Shaping a nanobody against a subtilisin inhibitor domain

A lysine sits on a strand of the target, a positive charge with threonines and aromatic rings for neighbours. It belongs to a subtilisin inhibitor domain-containing protein from Actinokineospora, and the binder facing it is a 126-residue nanobody. All structures and binding outcomes here are computed, not measured.

Target: MAAEPGASFVLTTQWLNSGNTKAAILNCDPTDGSTHADPQAACDALKSVNADFDALPDTSRPCPYNYDPVVVTAKGDWYGDYVFFTREYSNQCVAIVSSNDVFGY

Starting binder: QVQLVESGGGLVQAGGSLRLSCAASGNIFNVHNMGWYRQTPGSQRELVATIYDDNNNFAGNTNYVDSVKGRFTISGDNAKNTVYLQMSSLKPEDTAVYYCNLLSVSASTGDIYNYWGQGTQVTVSS

Numbering runs sequentially along each chain, not by an antibody scheme. The binder's CDR1 and CDR2 loops meet the target around that lysine, Lys75, while CDR3 reaches the target's Val10 and Thr21 to Ala23. Each round mutates the running best, initially the starting binder.

Round 1 combines Tyr52→Ala, Asp53→Ala and Ile112→Lys. Tyr52 hydrogen-bonds to target Gln14 and rests on Val71, Thr73 and Phe84, Asp53 pairs with target Lys75, and Ile112 covers target Thr21 to Ala23. How does binding shift, if at all?

Prediction: Sharply downward. No reliable pose emerges, so contacts cannot show which mutation is responsible.

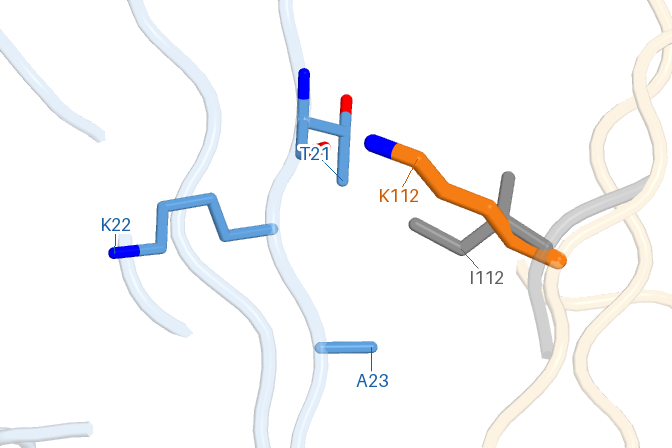
Ile112→Lys overlaid on the earlier pose, with the old side chain gray, the new one orange and target Thr21, Lys22 and Ala23 blue. In every panel, a dashed line is a polar contact in that particular model; the text goes by what most predictions agree on, which may be fewer bonds.

Round 2 tries Asn55→Leu, Val105→Asn and Ala107→Leu. Asn55 holds target Tyr82, Val105 leans on target Val10, and Ala107 grazes target Val10 and Ile25. Should we expect a boost?

Prediction: No, expect a steep decline. Asn105 still meets Val10, but neither leucine finds a lasting contact. Losing Asn55's hold on Tyr82 may contribute.

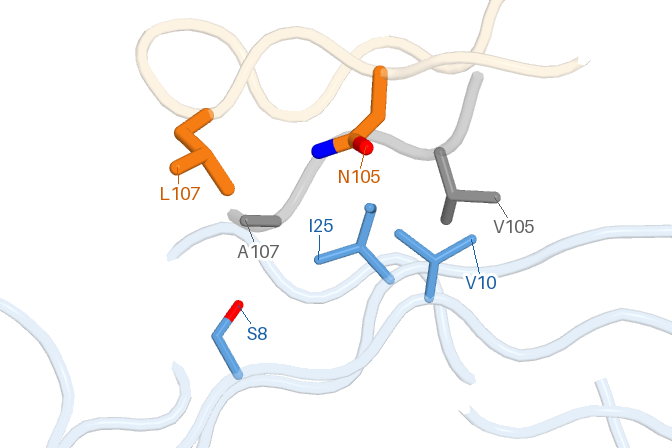
Val105→Asn and Ala107→Leu near target Ser8, Val10 and Ile25.

Round 3 makes Asp53→Pro in CDR2. The aspartate grips target Lys75 through a salt bridge and a backbone hydrogen bond. Is this variant worth synthesizing for tighter binding?

Prediction: No, it probably binds far worse. Its pose is uncertain. Proline removes the charge and constrains the backbone, which could disturb both links.

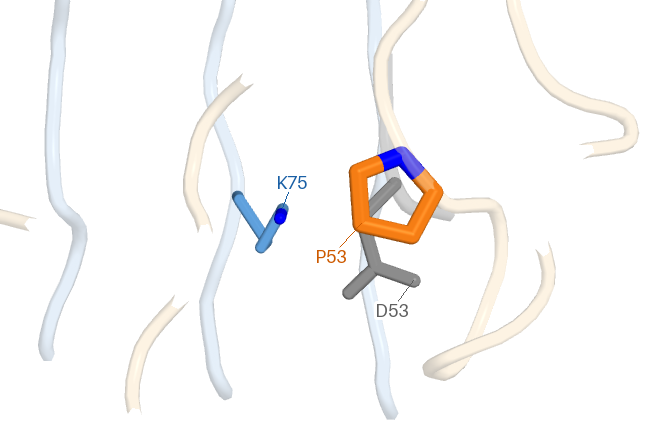
Asp53→Pro overlaid on the earlier pose beside target Lys75.

Round 4 tests Thr50→Gln in CDR2, where the threonine hydrogen-bonds to target Gln14. Is this a stronger binder?

Prediction: No, it binds about as well, and the running best stays. Gln50 keeps the bond, although binder Tyr52 loses its own to Gln14. Either polar side chain seems adequate.

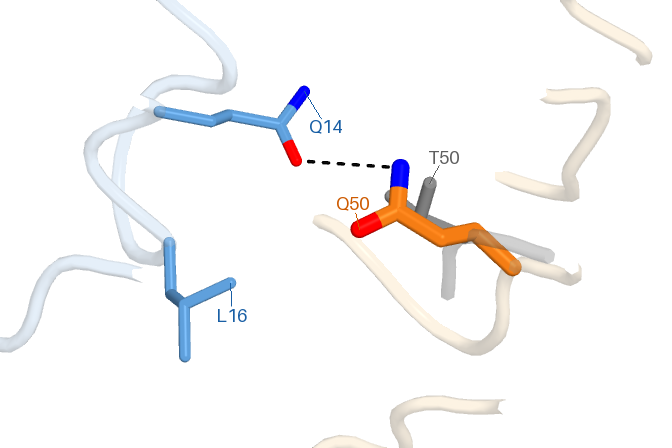
Thr50→Gln with target Gln14 and Leu16.

Round 5 makes Ser108→Val in CDR3, where the serine only brushes target Ile25 and Gly33. Would it help or hurt?

Prediction: It helps, and Val108 joins the running best. Valine brushes the same residues just as lightly, so the contacts leave the gain unexplained.

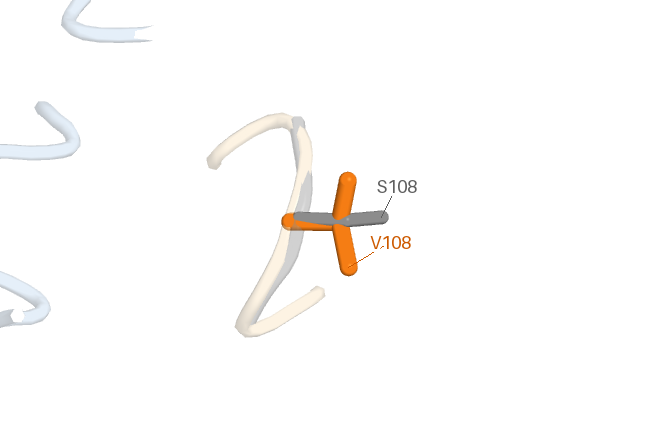
Ser108→Val, with no target residue close enough to draw.

Round 6 tries Asp53→Ile, replacing the charged partner of target Lys75. Does it make the binder less effective?

Prediction: Yes, less effective. The backbone bond survives, but the salt bridge goes, as do hydrogen bonds from binder Thr50 and Asn55 to target Gln14 and Tyr82. The charge pair appears useful in this setting.

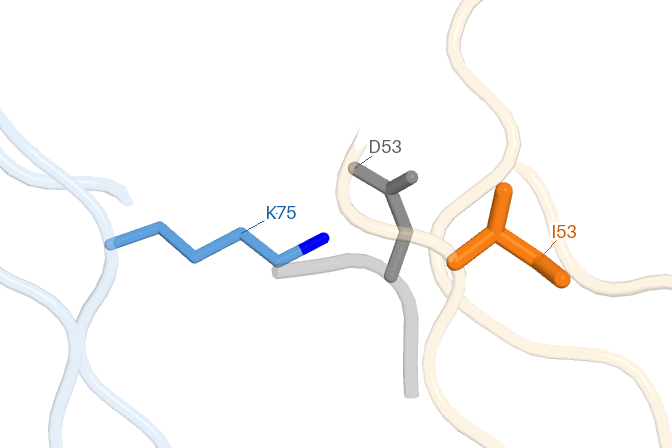
Asp53→Ile beside target Lys75.

Round 7 combines Asp53→Phe, Val108→Pro and Thr109→Ile. Asp53 pairs with target Lys75, while the other two skim the area around target Ile25. Which way does binding move, if either?

Prediction: Far downward. Phe53 keeps only the backbone bond, and the CDR3 contacts stay faint. Binder His32 gains hydrogen bonds to Lys75, but the missing salt bridge or a stiffened CDR3 may outweigh them.

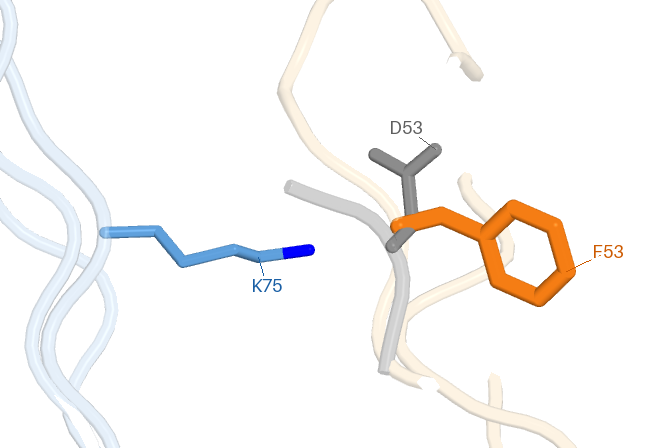
Asp53→Phe beside target Lys75.

Round 8 makes Gly110→Pro in CDR3, where the glycine lightly touches target Ala23 and Ile25. Is a boost likely?

Prediction: No, expect a large drop. Proline presses against target Ala23, Ala24, Ile25 and Thr35, yet binder Leu47, Thr50 and Asn63 lose contacts. Added bulk here may nudge the whole nanobody out of place.

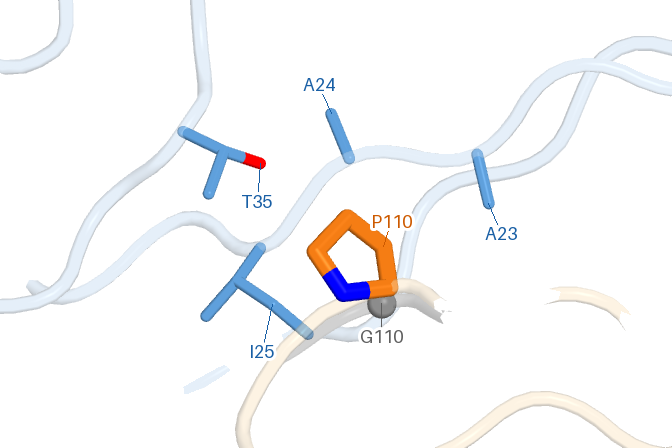
Gly110→Pro with target Ala23, Ala24, Ile25 and Thr35.

Round 9 tests Asp54→Glu in CDR2. The aspartate hydrogen-bonds to target Tyr82 and lies against Phe84. Is the longer acid worth making?

Prediction: No, it probably binds much worse. Glu54 touches both rings without that bond, and binder Thr50 and Tyr52 lose their bonds to target Gln14. With charge unchanged, length is the likely problem.

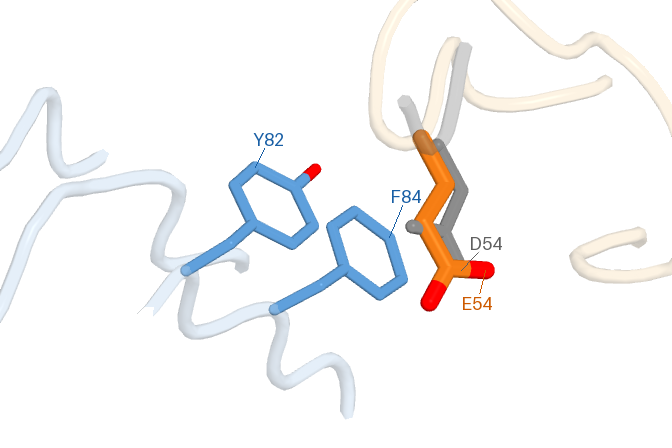
Asp54→Glu with target Tyr82 and Phe84.

Round 10 brings Asp54→Gly, Ser106→Glu and Ala107→Pro. Asp54 meets target Tyr82 and Phe84, while the others graze target Val10 and Ile25. Does this variant bind more strongly?

Prediction: No, much more weakly. Gly54 has no stable contact, the CDR3 pair stays marginal, and binder His32 stops packing against target Thr73. Leaving the aromatic patch may be part of the cost.

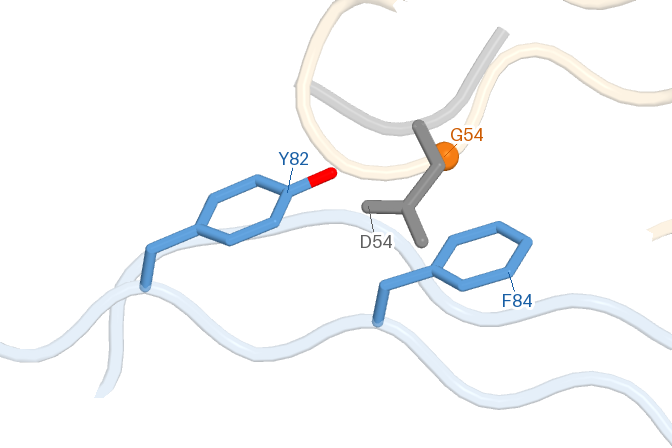
Asp54→Gly with target Tyr82 and Phe84.

Round 11 tries Gly110→Leu at the glycine bordering target Ala23 and Ile25. Does it help or hurt the interaction?

Prediction: It hurts badly, leaving no dependable pose. Together with the proline result, this suggests the loop needs glycine's small size or backbone freedom.

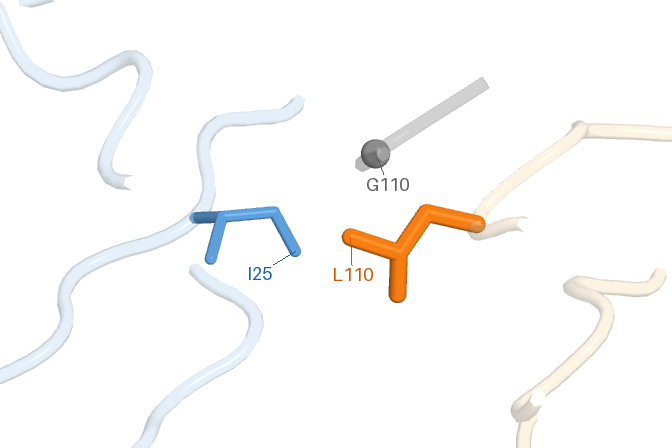
Gly110→Leu overlaid on the earlier pose near target Ile25.

Round 12 combines His32→Gln, Ala107→Met and Gly110→Lys. His32, in CDR1, sits on target Thr12 and Thr73 and hydrogen-bonds to the latter, while the others skim target Ile25. Is the binder less effective?

Prediction: Yes. Gln32 leaves the threonines for target Val10, and Met107 and Lys110 both settle against Ile25, but binder Ile112 loses target Thr21 and Lys22. The new packing may come at the expense of better contacts.

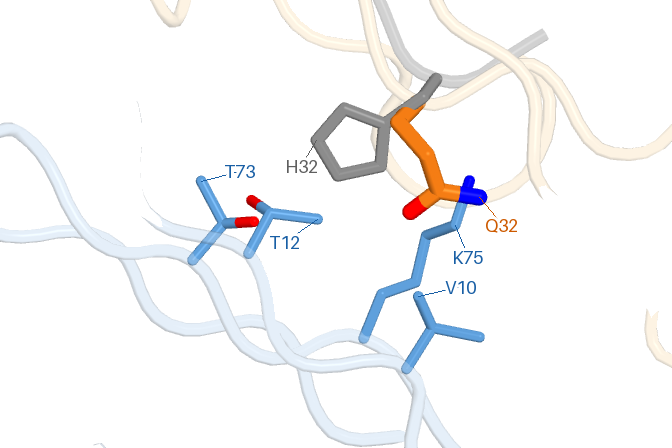
His32→Gln with target Val10, Thr12, Thr73 and Lys75.

Round 13 makes Asp53→Gln, swapping the acid paired with target Lys75 for a neutral amide. How does binding shift?

Prediction: Downward. The backbone bond remains and only the salt bridge disappears, suggesting that polarity alone cannot replace the charge pair.

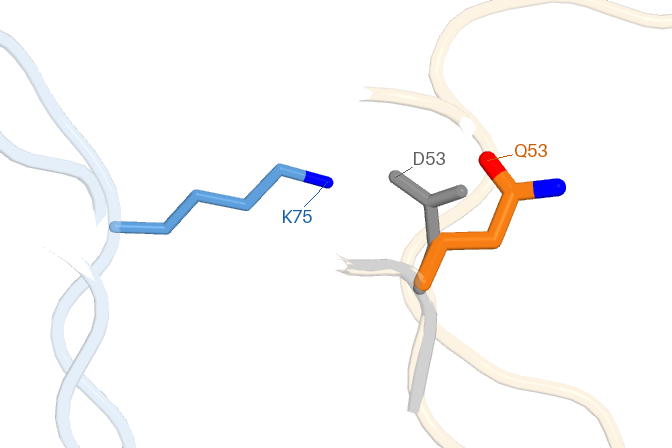
Asp53→Gln beside target Lys75.

Round 14 tests Leu103→Gln in CDR3, where the leucine rests on target Thr21. Should we expect tighter binding?

Prediction: No, expect little change, and the running best keeps leucine. Gln103 hydrogen-bonds to Thr21, apparently an even trade for the packing.

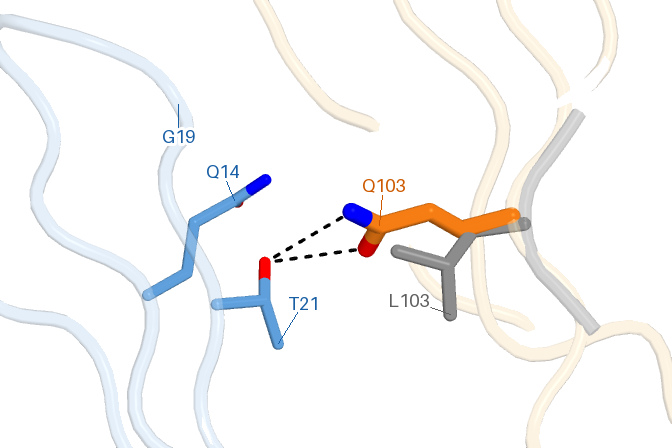
Leu103→Gln with target Gln14, Gly19 and Thr21.

Round 15 brings Ser106→Glu, Thr109→Ile and Gly110→Lys, all at CDR3 residues that graze target Ile25. Is this one worth synthesizing?

Prediction: No, it probably binds far worse. Lys110 lies against target Ile25, Gly33 and Thr35 and bonds to the Gly33 backbone, while Glu106 and Ile109 make no lasting contact. Losing the glycine is again a suspect, though not isolated here.

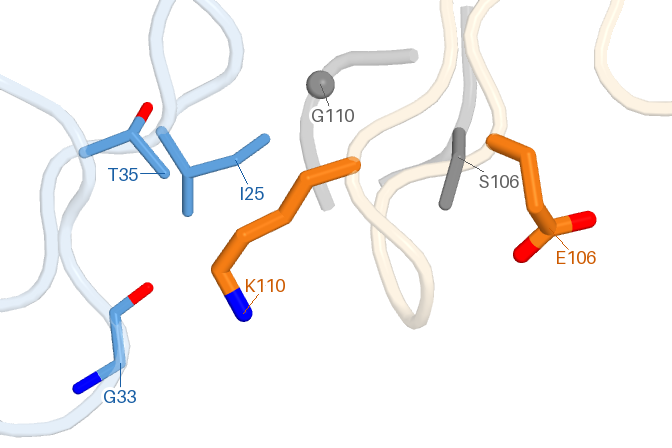
Gly110→Lys and Ser106→Glu with target Ile25, Gly33 and Thr35.

Round 16 combines His32→Glu, Tyr52→Gln and Asn57→Gly. His32 sits on target Thr12 and Thr73, Tyr52 spans target Gln14, Val71, Thr73 and Phe84, and Asn57 has no steady partner. Is this a stronger binder?

Prediction: Yes, stronger, and all three enter the running best. Glu32 hydrogen-bonds to both threonines, and Gln52 keeps only Phe84. Binder Asn33 and Tyr37 take over bonding to Gln14, while Asp53 loses its salt bridge and Asp54 switches to a backbone bond with target Tyr82. A carboxylate suits threonine hydroxyls, which may help, but no mutation can be credited alone.

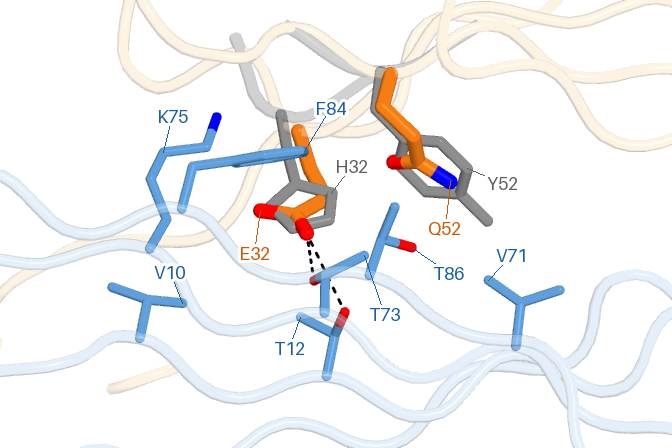
His32→Glu and Tyr52→Gln with target residues including Thr12, Thr73, Lys75 and Phe84.

Round 17 tries Asp53→Ile, Asn56→Lys and Ser104→Phe. Asp53 now holds target Lys75 only by a backbone bond, and the others lack stable contacts. Does this make the binder less effective?

Prediction: No, more effective, and it becomes the running best. Ile53 keeps the backbone bond, while Lys56 and Phe104 find no steady partner. Binder Glu32 and Gln52 gain hydrogen bonds to Lys75. Unlike in round 6, isoleucine has no salt bridge to break, which may explain why it is tolerated.

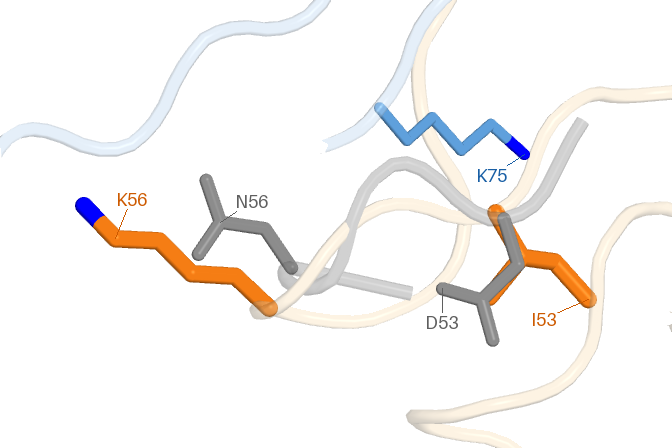
Asp53→Ile and Asn56→Lys with target Lys75.

This is the best design overall, predicted to bind far better than the start. It carries His32→Glu, Tyr52→Gln, Asp53→Ile, Asn56→Lys, Asn57→Gly, Ser104→Phe and Ser108→Val.

Final binder: QVQLVESGGGLVQAGGSLRLSCAASGNIFNVENMGWYRQTPGSQRELVATIQIDNKGFAGNTNYVDSVKGRFTISGDNAKNTVYLQMSSLKPEDTAVYYCNLLFVSAVTGDIYNYWGQGTQVTVSS

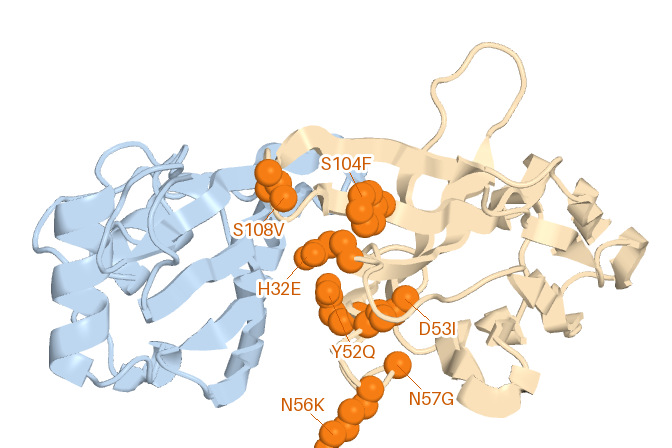
The final complex, with the target pale blue, the binder pale orange and changed side chains as orange spheres.

The predictions favor an acidic partner for target Lys75, supplied by binder Asp53 at the start and Glu32 in the final design, alongside a backbone bond from position 53. They also favor polar partners for target Thr12, Thr73 and Gln14, with the binder's short Asp54 and Asn55 at the target's Tyr82 and Phe84 patch. In CDR3, the best design keeps hydrophobic Val105 and Ile112 against the strands, and valine is preferred to serine at 108. The changes to avoid are proline at binder position 53, a longer acid at 54, and replacing Gly110, even when a larger residue adds contacts.